# Design review: a minibinder against a Sphingomonadales MPN domain-containing protein

## The starting design and how it sat

The starting design was a 69-residue minibinder directed at an MPN domain-containing protein from Sphingomonadales. All structures and effects on binding described here came from computational prediction, and none was measured.

Target sequence: MNAAALRSASDEQPDTGLLARLYSAHGLGAQSRPRAERLMQRLGSIGAALSSPESRLRHLGASHAEIEVLQLVGSAVSLALKRPLEERPLLSNLSSVIDYLHAEMAHRQTEAFRVLFLNGRLRLLHDEIMGIGSIASVEVHPRAILARALEVNARHILLVHNHPSGDPAPTREDIQITARIQDAARPLDIGVLDHIVVARSGHASLRSQGLM

Starting binder sequence: MKVEITFKGYTVLSAELDKELTSDVLVIKFRVRDEKGNEENVFAFVLKEDLEVYSKGLKEKLPGKKIEL

Predicted structure:
């Protein structure tokens, strides 16, 4: 039997190695590697693990300690990605915005409609989920989004939602709600920068596709 | 003399003002070509206060703001 062949199969997933080290640092001891391996077998990546809700992690057999580690690391990643958006204009951070949104939303099991509220210099003021579930179920209300924008003194907003299917292609409903929000925002001198659809396979911009 | 502008494997074919988004922000539309020859539009949001006017020879700057891509 070739020891290199066995090690190669195990060592080809750096996510597993990183997660095992995180578990070890959190005190899981000898269980660190076996538990990291099990979770990665089921989820495929540390990104999927960090973005998974607690209930899914428990369903997959994650212990309380494992969930603590994943939630803490996920929060740290979220803060690190968000900080530059608050300190610098969005334009200088476009790829960082996409990375942030992908980390936050690409692996969600349910649709969430998220709004980034920006000031006149395109710096992030607030980042809020403003609807859960399908856009077609009408839980996304332009009135609520614009009322919130006025409350926080936003001059620009970025619309974001995820497709749990993994396909980032915009739907007719995505296009229609975007148009409604733009129409409501225009007289208030509030700019809708874009609508980004995020999925596991990538993202789509309605503006780049000529859909807004 | 023909000048070719490239950015991370893309050739910039043209740039134009797309619209005024708000009193503070302009939208610039770039037409770009990738290494396979496919063309697409890329949009940038530019603060009006960050616009700079450049003349011949990029070493001479006028007062103003720069555009970041």
């Amino acid at each position: 039997m070739n020891a290199a062949a066995l090690r190669s199969a195990s060592d080809e997933q750096p996510d597993t190695g990183l997660l095992a080290r995180l578990y070890s640092a959190h005190g899981l001891g000898a269980q660190s590697r076996p538990r990291a391996e099990r979770l990665m077998q089921r989820l495929g990546s540390i990104g999927a693990a960090l973005s998974s809700p607690e209930s899914r992690l428990r369903h997959l057999g994650a212990s309380h300690a494992e969930i603590e580690v994943l939630q803490l690391v996920g929060s740290a990643v979220s803060l690190a990605l968000k900080r530059p958006l608050e300190e610098r204009p969005l334009l200088s951070n476009l790829s960082s915005v996409i990375d942030y949104l992908h980390a936050e939303m690409a692996h969600r099991q349910t649709e969430a409609f998220r709004v980034l509220f920006l000031n006149g210099r395109l710096r992030l003021l607030h980042d809020e989920i403003m609807g859960i579930g399908s856009i077609a179920s009408v839980e996304v209300h332009p009135r609520a989004i614009l009322a919130r924008a006025l409350e926080v003194n936003a001059r620009h907003i970025l619309l974001v939602h995820n497709h749990p299917s993994g396909d980032p292609a915009p739907t007719r409903e995505d296009i229609q709600i975007t148009a409604r929000i733009q129409d409501a925002a225009r007289p208030l001198d509030i700019g809708v920068l874009d609508h980004i659809v995020v999925a596991r396979s990538g993202h789509a911009s309605l503006r780049s596709q000529g859909l807004m | 003399m023909k000048v070719e502008i490239t950015f991370k494997g893309y050739t910039v074919l043209s740039a134009e003002l797309d619209k005024e988004l708000t009193s503070d922000v302009l939208v610039i539309k770039f037409r770009v070509r990738d290494e396979k020859g496919n063309e697409e539009n890329v949009f940038a949001f530019v603060l009006k206060e960050d616009l700079e006017v450049y003349s011949k020879g990029l070493k001479e700057k006028l007062p103003g703001k720069k555009i970041e891509l």

The binder laid its strands against a largely hydrophobic patch bordered by arginines. From strand 1, L21 rested on target G191 and L193, and from strand 2, V25 met target L122 and H156. Strand 3 set F43 against target R207 and S208, F45 against target L91, L193 and R207, and L47 against target R121 and L122.

Among the polar residues, binder T22 hydrogen-bonded to target H156, and binder S23 to target R155 and D189. Binder D24 and E49 formed salt bridges with target R155 and R121, respectively, while binder K19 sat near the like charge of target R207.

Each candidate was made from, and compared with, the best design at that point, called the reference. All mutations were in the binder.

## Strands 1 and 3 and their neighbours

The first candidate carried K19R/F45M, and the predicted result was impaired binding. R19 kept the positive charge that had lain near target R207, while M45 replaced the ring on target L91, L193 and R207 with a flexible chain. The binder could not be placed reliably, so poorer packing was only a possible cause.

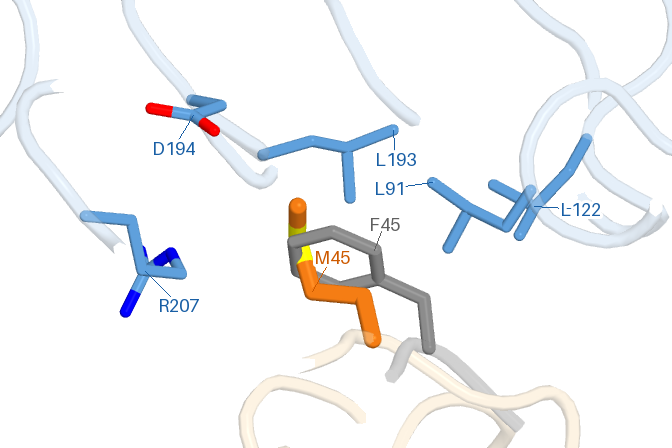
Binder F45M near target L91, L193 and R207, with the old side chain gray, the new one orange and target residues blue. Here and below, any dashes link polar atoms that lie close in one sampled model; some don't hold up in repeat predictions, and the text doesn't count them.

When F43D/E49D was introduced, predicted binding declined. F43 had lain against target R207 and S208, and E49 in helix 1 had paired with target R121. No dependable pose emerged, but losing the ring or shortening the acid's reach could each have mattered.

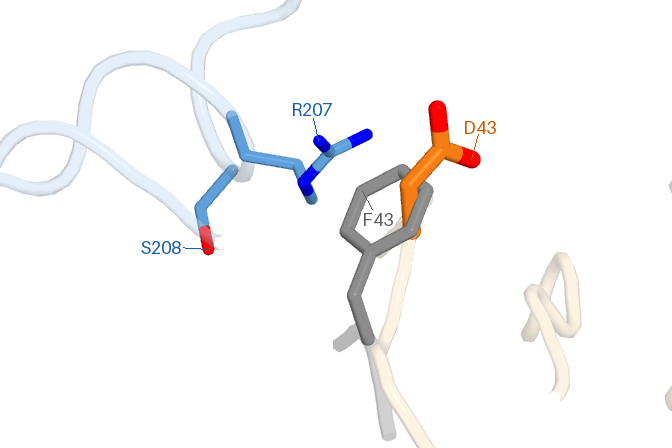
F43D beside target R207 and S208, with the variant laid onto the earlier design's pose.

T22N/F45Q seemed to hurt modelled binding. It removed the branched threonine that had fitted against target H156 and D189, and put an amide where F45 had covered target leucines. That patch probably suited a polar group poorly, although the new contacts were uncertain.

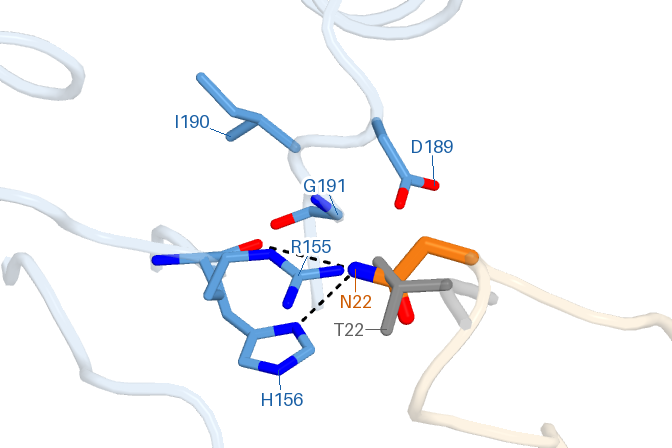
T22N among target R155, H156 and D189.

Given T22Y/N41Y, the candidate was expected to bind less well than the reference. N41 on strand 3 had only grazed target S208, whereas T22 had bonded to target H156. Tyrosine may have been too bulky at position 22, but there was no trustworthy pose to check.

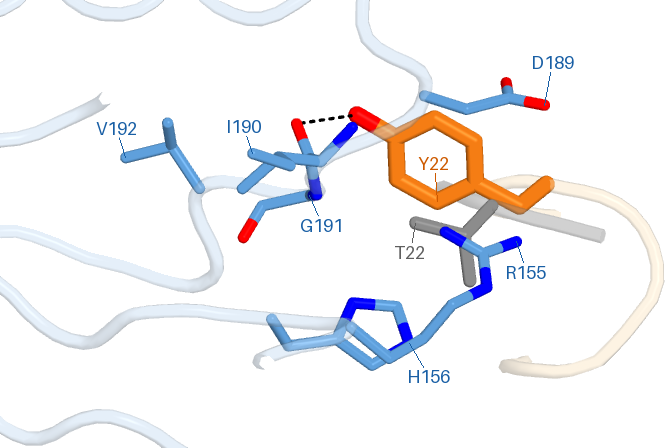
T22Y among target R155, H156, D189 and I190.

The binder was next changed by I5V/V42K, and predicted binding was enhanced. Loop residue I5 had made no consistent contact, but the smaller V5 settled against target S92. Position 42 on strand 3 had no lasting contact before or after. The loop contact offered a plausible explanation, though the mutations were not separated. This candidate became the reference.

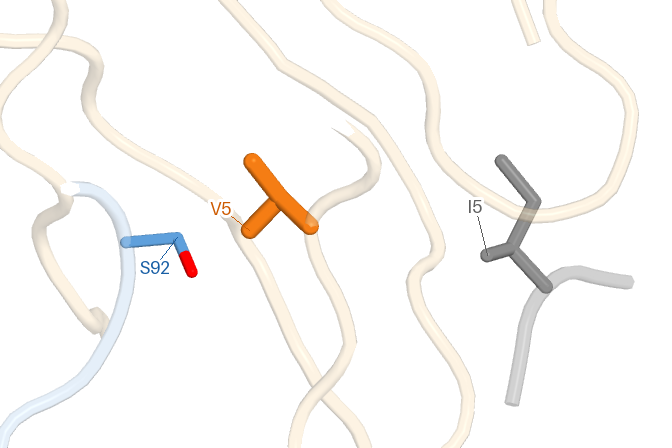
I5V beside target S92, with the old binder laid onto the new pose.

With F43L/F45H introduced, predicted binding declined sharply. In the reference, F43 had covered target R207 and S208, while F45 had touched target L193 and R207 and shared a backbone hydrogen bond with target L91. The candidate's placement was unresolved. Leucine and the more polar histidine may have been poor substitutes for broad, nonpolar rings.

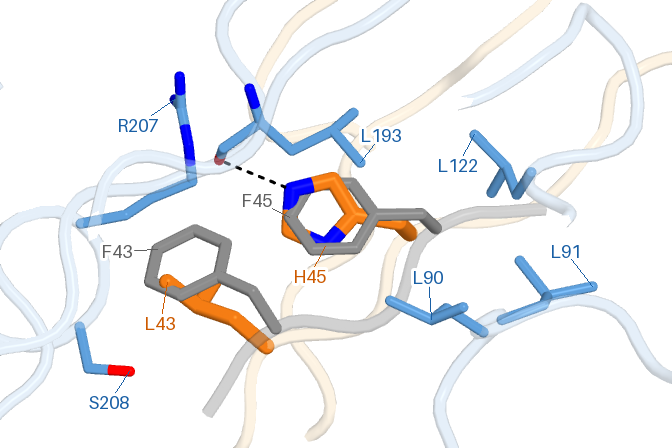
F43L and F45H with target L91, L193, R207 and S208.

## Strand 3 between target R121 and R207

K2E/L47P/E68S seemed to help modelled binding greatly, and all three mutations were carried forward. Loop positions 2 and 68 made no regular target contact in either form. P47 touched target L91, R121 and L122, just as leucine had, but binder E49 now also leaned on target R121, and binder D50 gained a salt bridge to it. Proline's restricted backbone may have positioned these helix 1 acids, although the other mutations could have contributed.

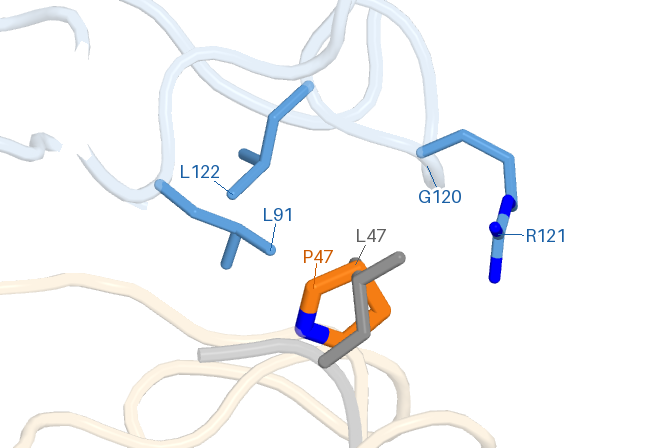
L47P against target L91, R121 and L122.

The F43K/A44R candidate was expected to fall far short of the reference in binding. It exchanged the ring on target R207 and S208 for lysine, and added arginine where A44 had made no stable contact. Repulsion from target R207 was a reasonable suspicion, but no reliable arrangement was found.

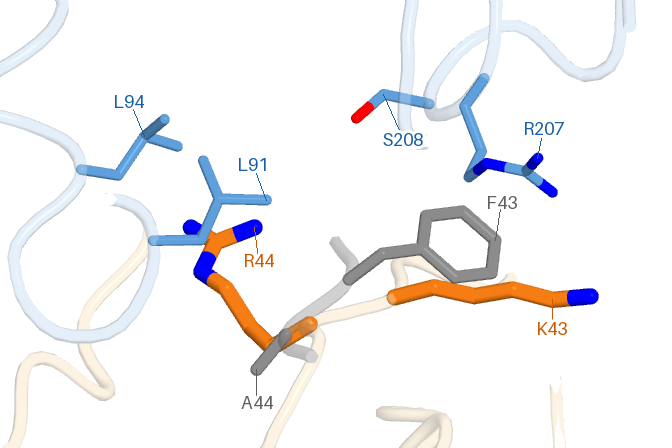
F43K and A44R near target L91, L94, R207 and S208.

The reference was then altered by E2K/P47I, and a large predicted impairment followed. Position 2 still did not engage the target. I47 kept proline's contacts with target R121 and L122 but lost target L91, and binder E49 stopped packing against target R121. This fitted a shaping role for proline that neither leucine nor isoleucine filled. However, E2 and P47 had arrived and left together, so their effects remained entangled.

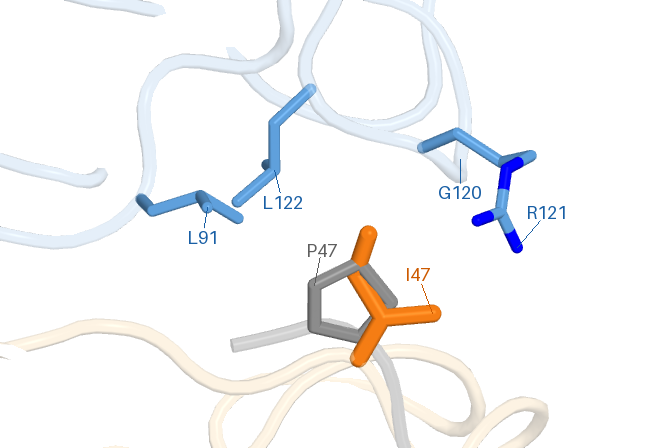
P47I against target L91, R121 and L122.

When E4T/F43A entered the reference, predicted binding fell steeply. Loop position 4 only brushed target S92 and N93 with either residue. A43 still reached target R207 but no longer target S208, making the lost ring surface the likelier cause.

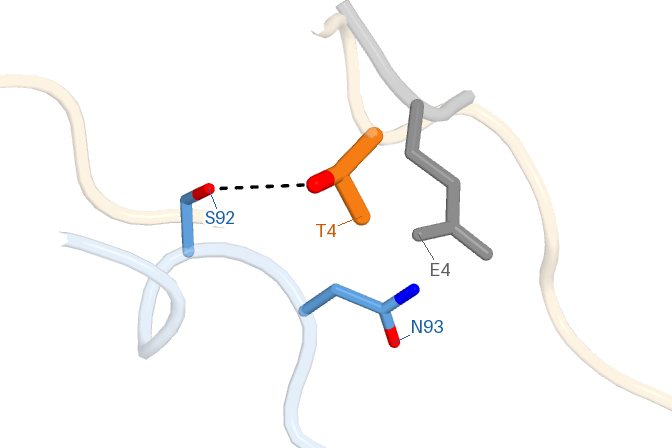
E4T beside target S92 and N93.

## The loops facing target S92 and R155

T6S/S23E seemed not to matter for modelled binding, and the reference was kept. S6 gained a backbone hydrogen bond to target N93, where T6 had lacked a consistent contact. E23 traded serine's hydrogen bonds to target R155 and D189 for a salt bridge with that arginine, and binder T22 came away from target D189. Gains and losses may have cancelled.

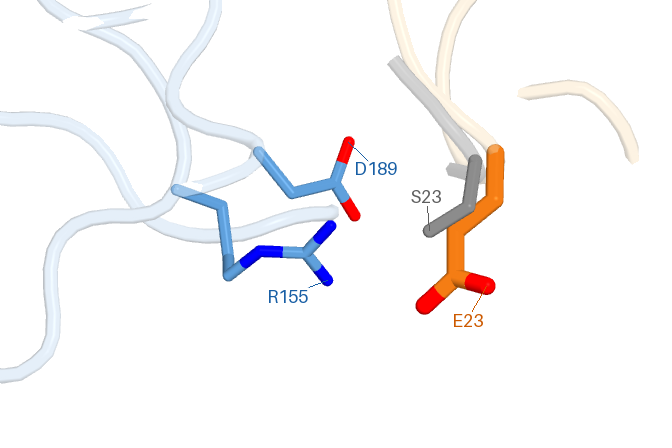
S23E with target R155 and D189.

Given F7W/A44G, the candidate was expected to surpass the reference in binding, and it became the new reference. Neither original residue had held a steady contact. The larger W7 lay against target S92 and N93, while G44 on strand 3 formed a backbone-to-backbone hydrogen bond with target S92. The indole presumably added surface, and removing the methyl group may have let the backbones approach. Either or both could have produced the gain.

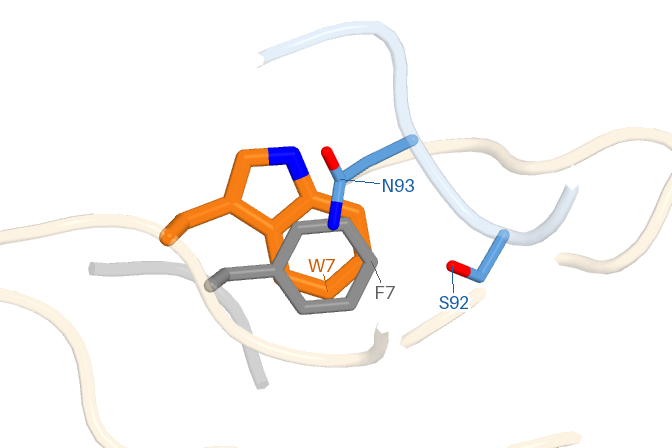
F7W beside target S92 and N93.

The binder was changed by T22K/D50S, and predicted binding was severely impaired. K22 stayed against the target and made a backbone hydrogen bond to target R155, but lost threonine's bond to target H156. Binder S23 lost its bonds to target R155 and D189, and S50 gave up the salt bridge to target R121. New contacts, including those of binder L21 and D24 with target H156, apparently did not compensate.

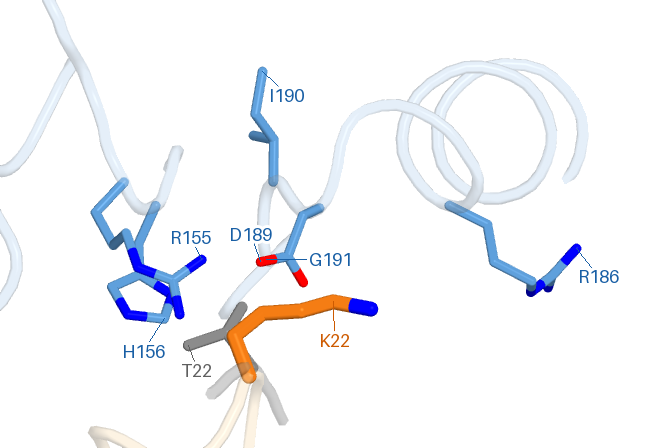
T22K among target R155, H156, D189 and G191.

On introduction of D24P/E49D, predicted binding dropped markedly. D24 had touched target G120 and paired with target R155, and proline did neither. The shorter D49 scarcely reached target R121, suggesting that charge without length was insufficient there. Hydrogen bonds from binder T22 to target H156 and from the binder S23 backbone to target D189 also disappeared, perhaps because proline distorted the loop.

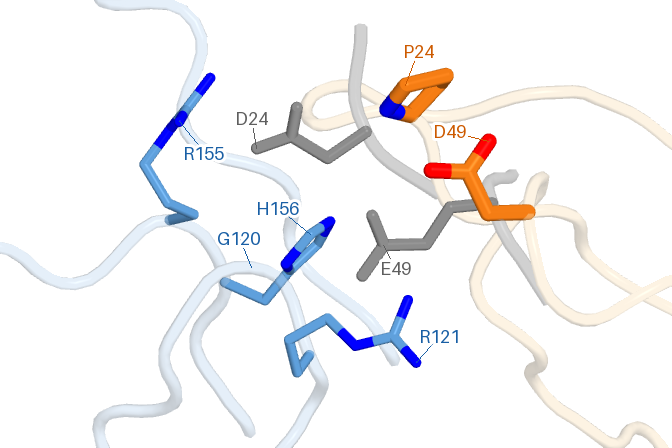
D24P and E49D with target G120, R121, R155 and H156.

## The charged rim and the hydrophobic centre

K42Y/E49Q appeared to hurt modelled binding. Position 42 merely skimmed target S208 with either side chain. Q49 still lay against target R121 but offered a neutral hydrogen bond in place of the salt bridge, and binder V46 lost contact with target L91. Together with the aspartate candidates, this suggested that position 49 needed both charge and reach.

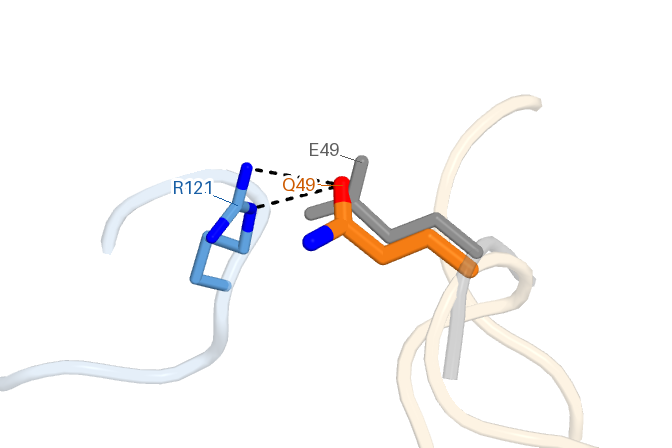
E49Q beside target R121.

With L21S/G44A, the candidate was expected to bind far more weakly than the reference. The small, polar S21 abandoned leucine's contacts with target G191 and L193. A44 touched target S92 but lacked glycine's backbone bond to it, and binder V46 again left target L91. Both mutations plausibly contributed.

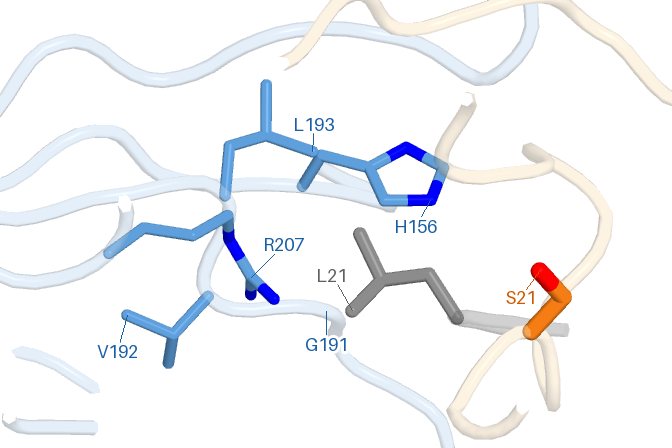
L21S near target H156, G191, L193 and R207.

The reference was changed by W7N/T22N/F43E, and a large loss of binding was predicted. N7 no longer covered target S92 and N93, and binder T6 lost its backbone bond to the latter. N22 bonded through the backbone to target R155 but lost the bond to target H156 and the packing on target D189 and I190. E43 still lay on target R207 and S208, so its contacts revealed little about its share of the loss.

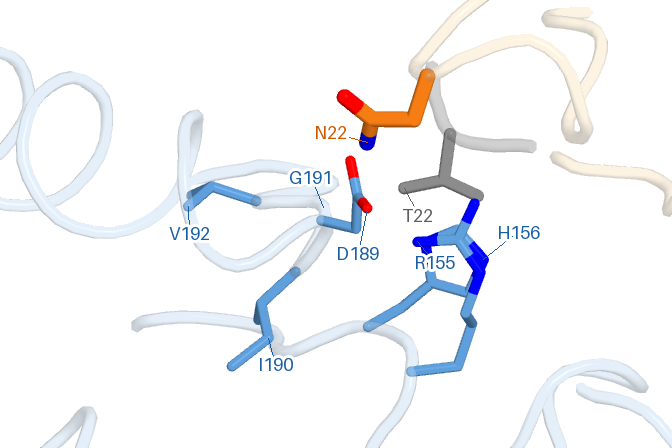
T22N among target R155, H156, D189 and G191.

## The whole interface

The best design was the reference established by F7W/A44G. It carried K2E/I5V/F7W/V42K/A44G/L47P/E68S, had a confidently modelled interface, and was predicted to bind far better than the start.

Final binder sequence: MEVEVTWKGYTVLSAELDKELTSDVLVIKFRVRDEKGNEENKFGFVPKEDLEVYSKGLKEKLPGKKISL

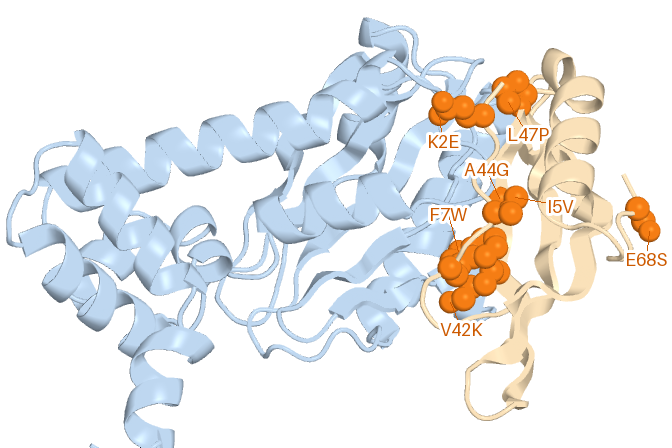
The final complex, with the target pale blue, the binder pale orange and side chains that differ from the start as orange spheres.

Because mutations always came in groups, preferences at single positions remained inferences. At the centre, the predictions favored nonpolar bulk: binder L21 on target G191 and L193, and phenylalanines at 43 and 45 across target L193, R207 and S208. Along target S92 and N93, they favored a large aromatic at binder position 7 together with glycine at 44.

At the rim, the predictions favored acids facing target arginines, with binder E49 and D50 at target R121, preceded by P47, and binder D24 at target R155. Threonine was preferred at position 22 for its fit and hydrogen bond to target H156, while position 23 appeared to accept serine or glutamate. The changes to avoid, on these predictions, were smaller or polar residues at 7, 21, 43 and 45, positive charge at 22, 43 and 44, proline at 24, and shortening or neutralizing the acids that met target R121.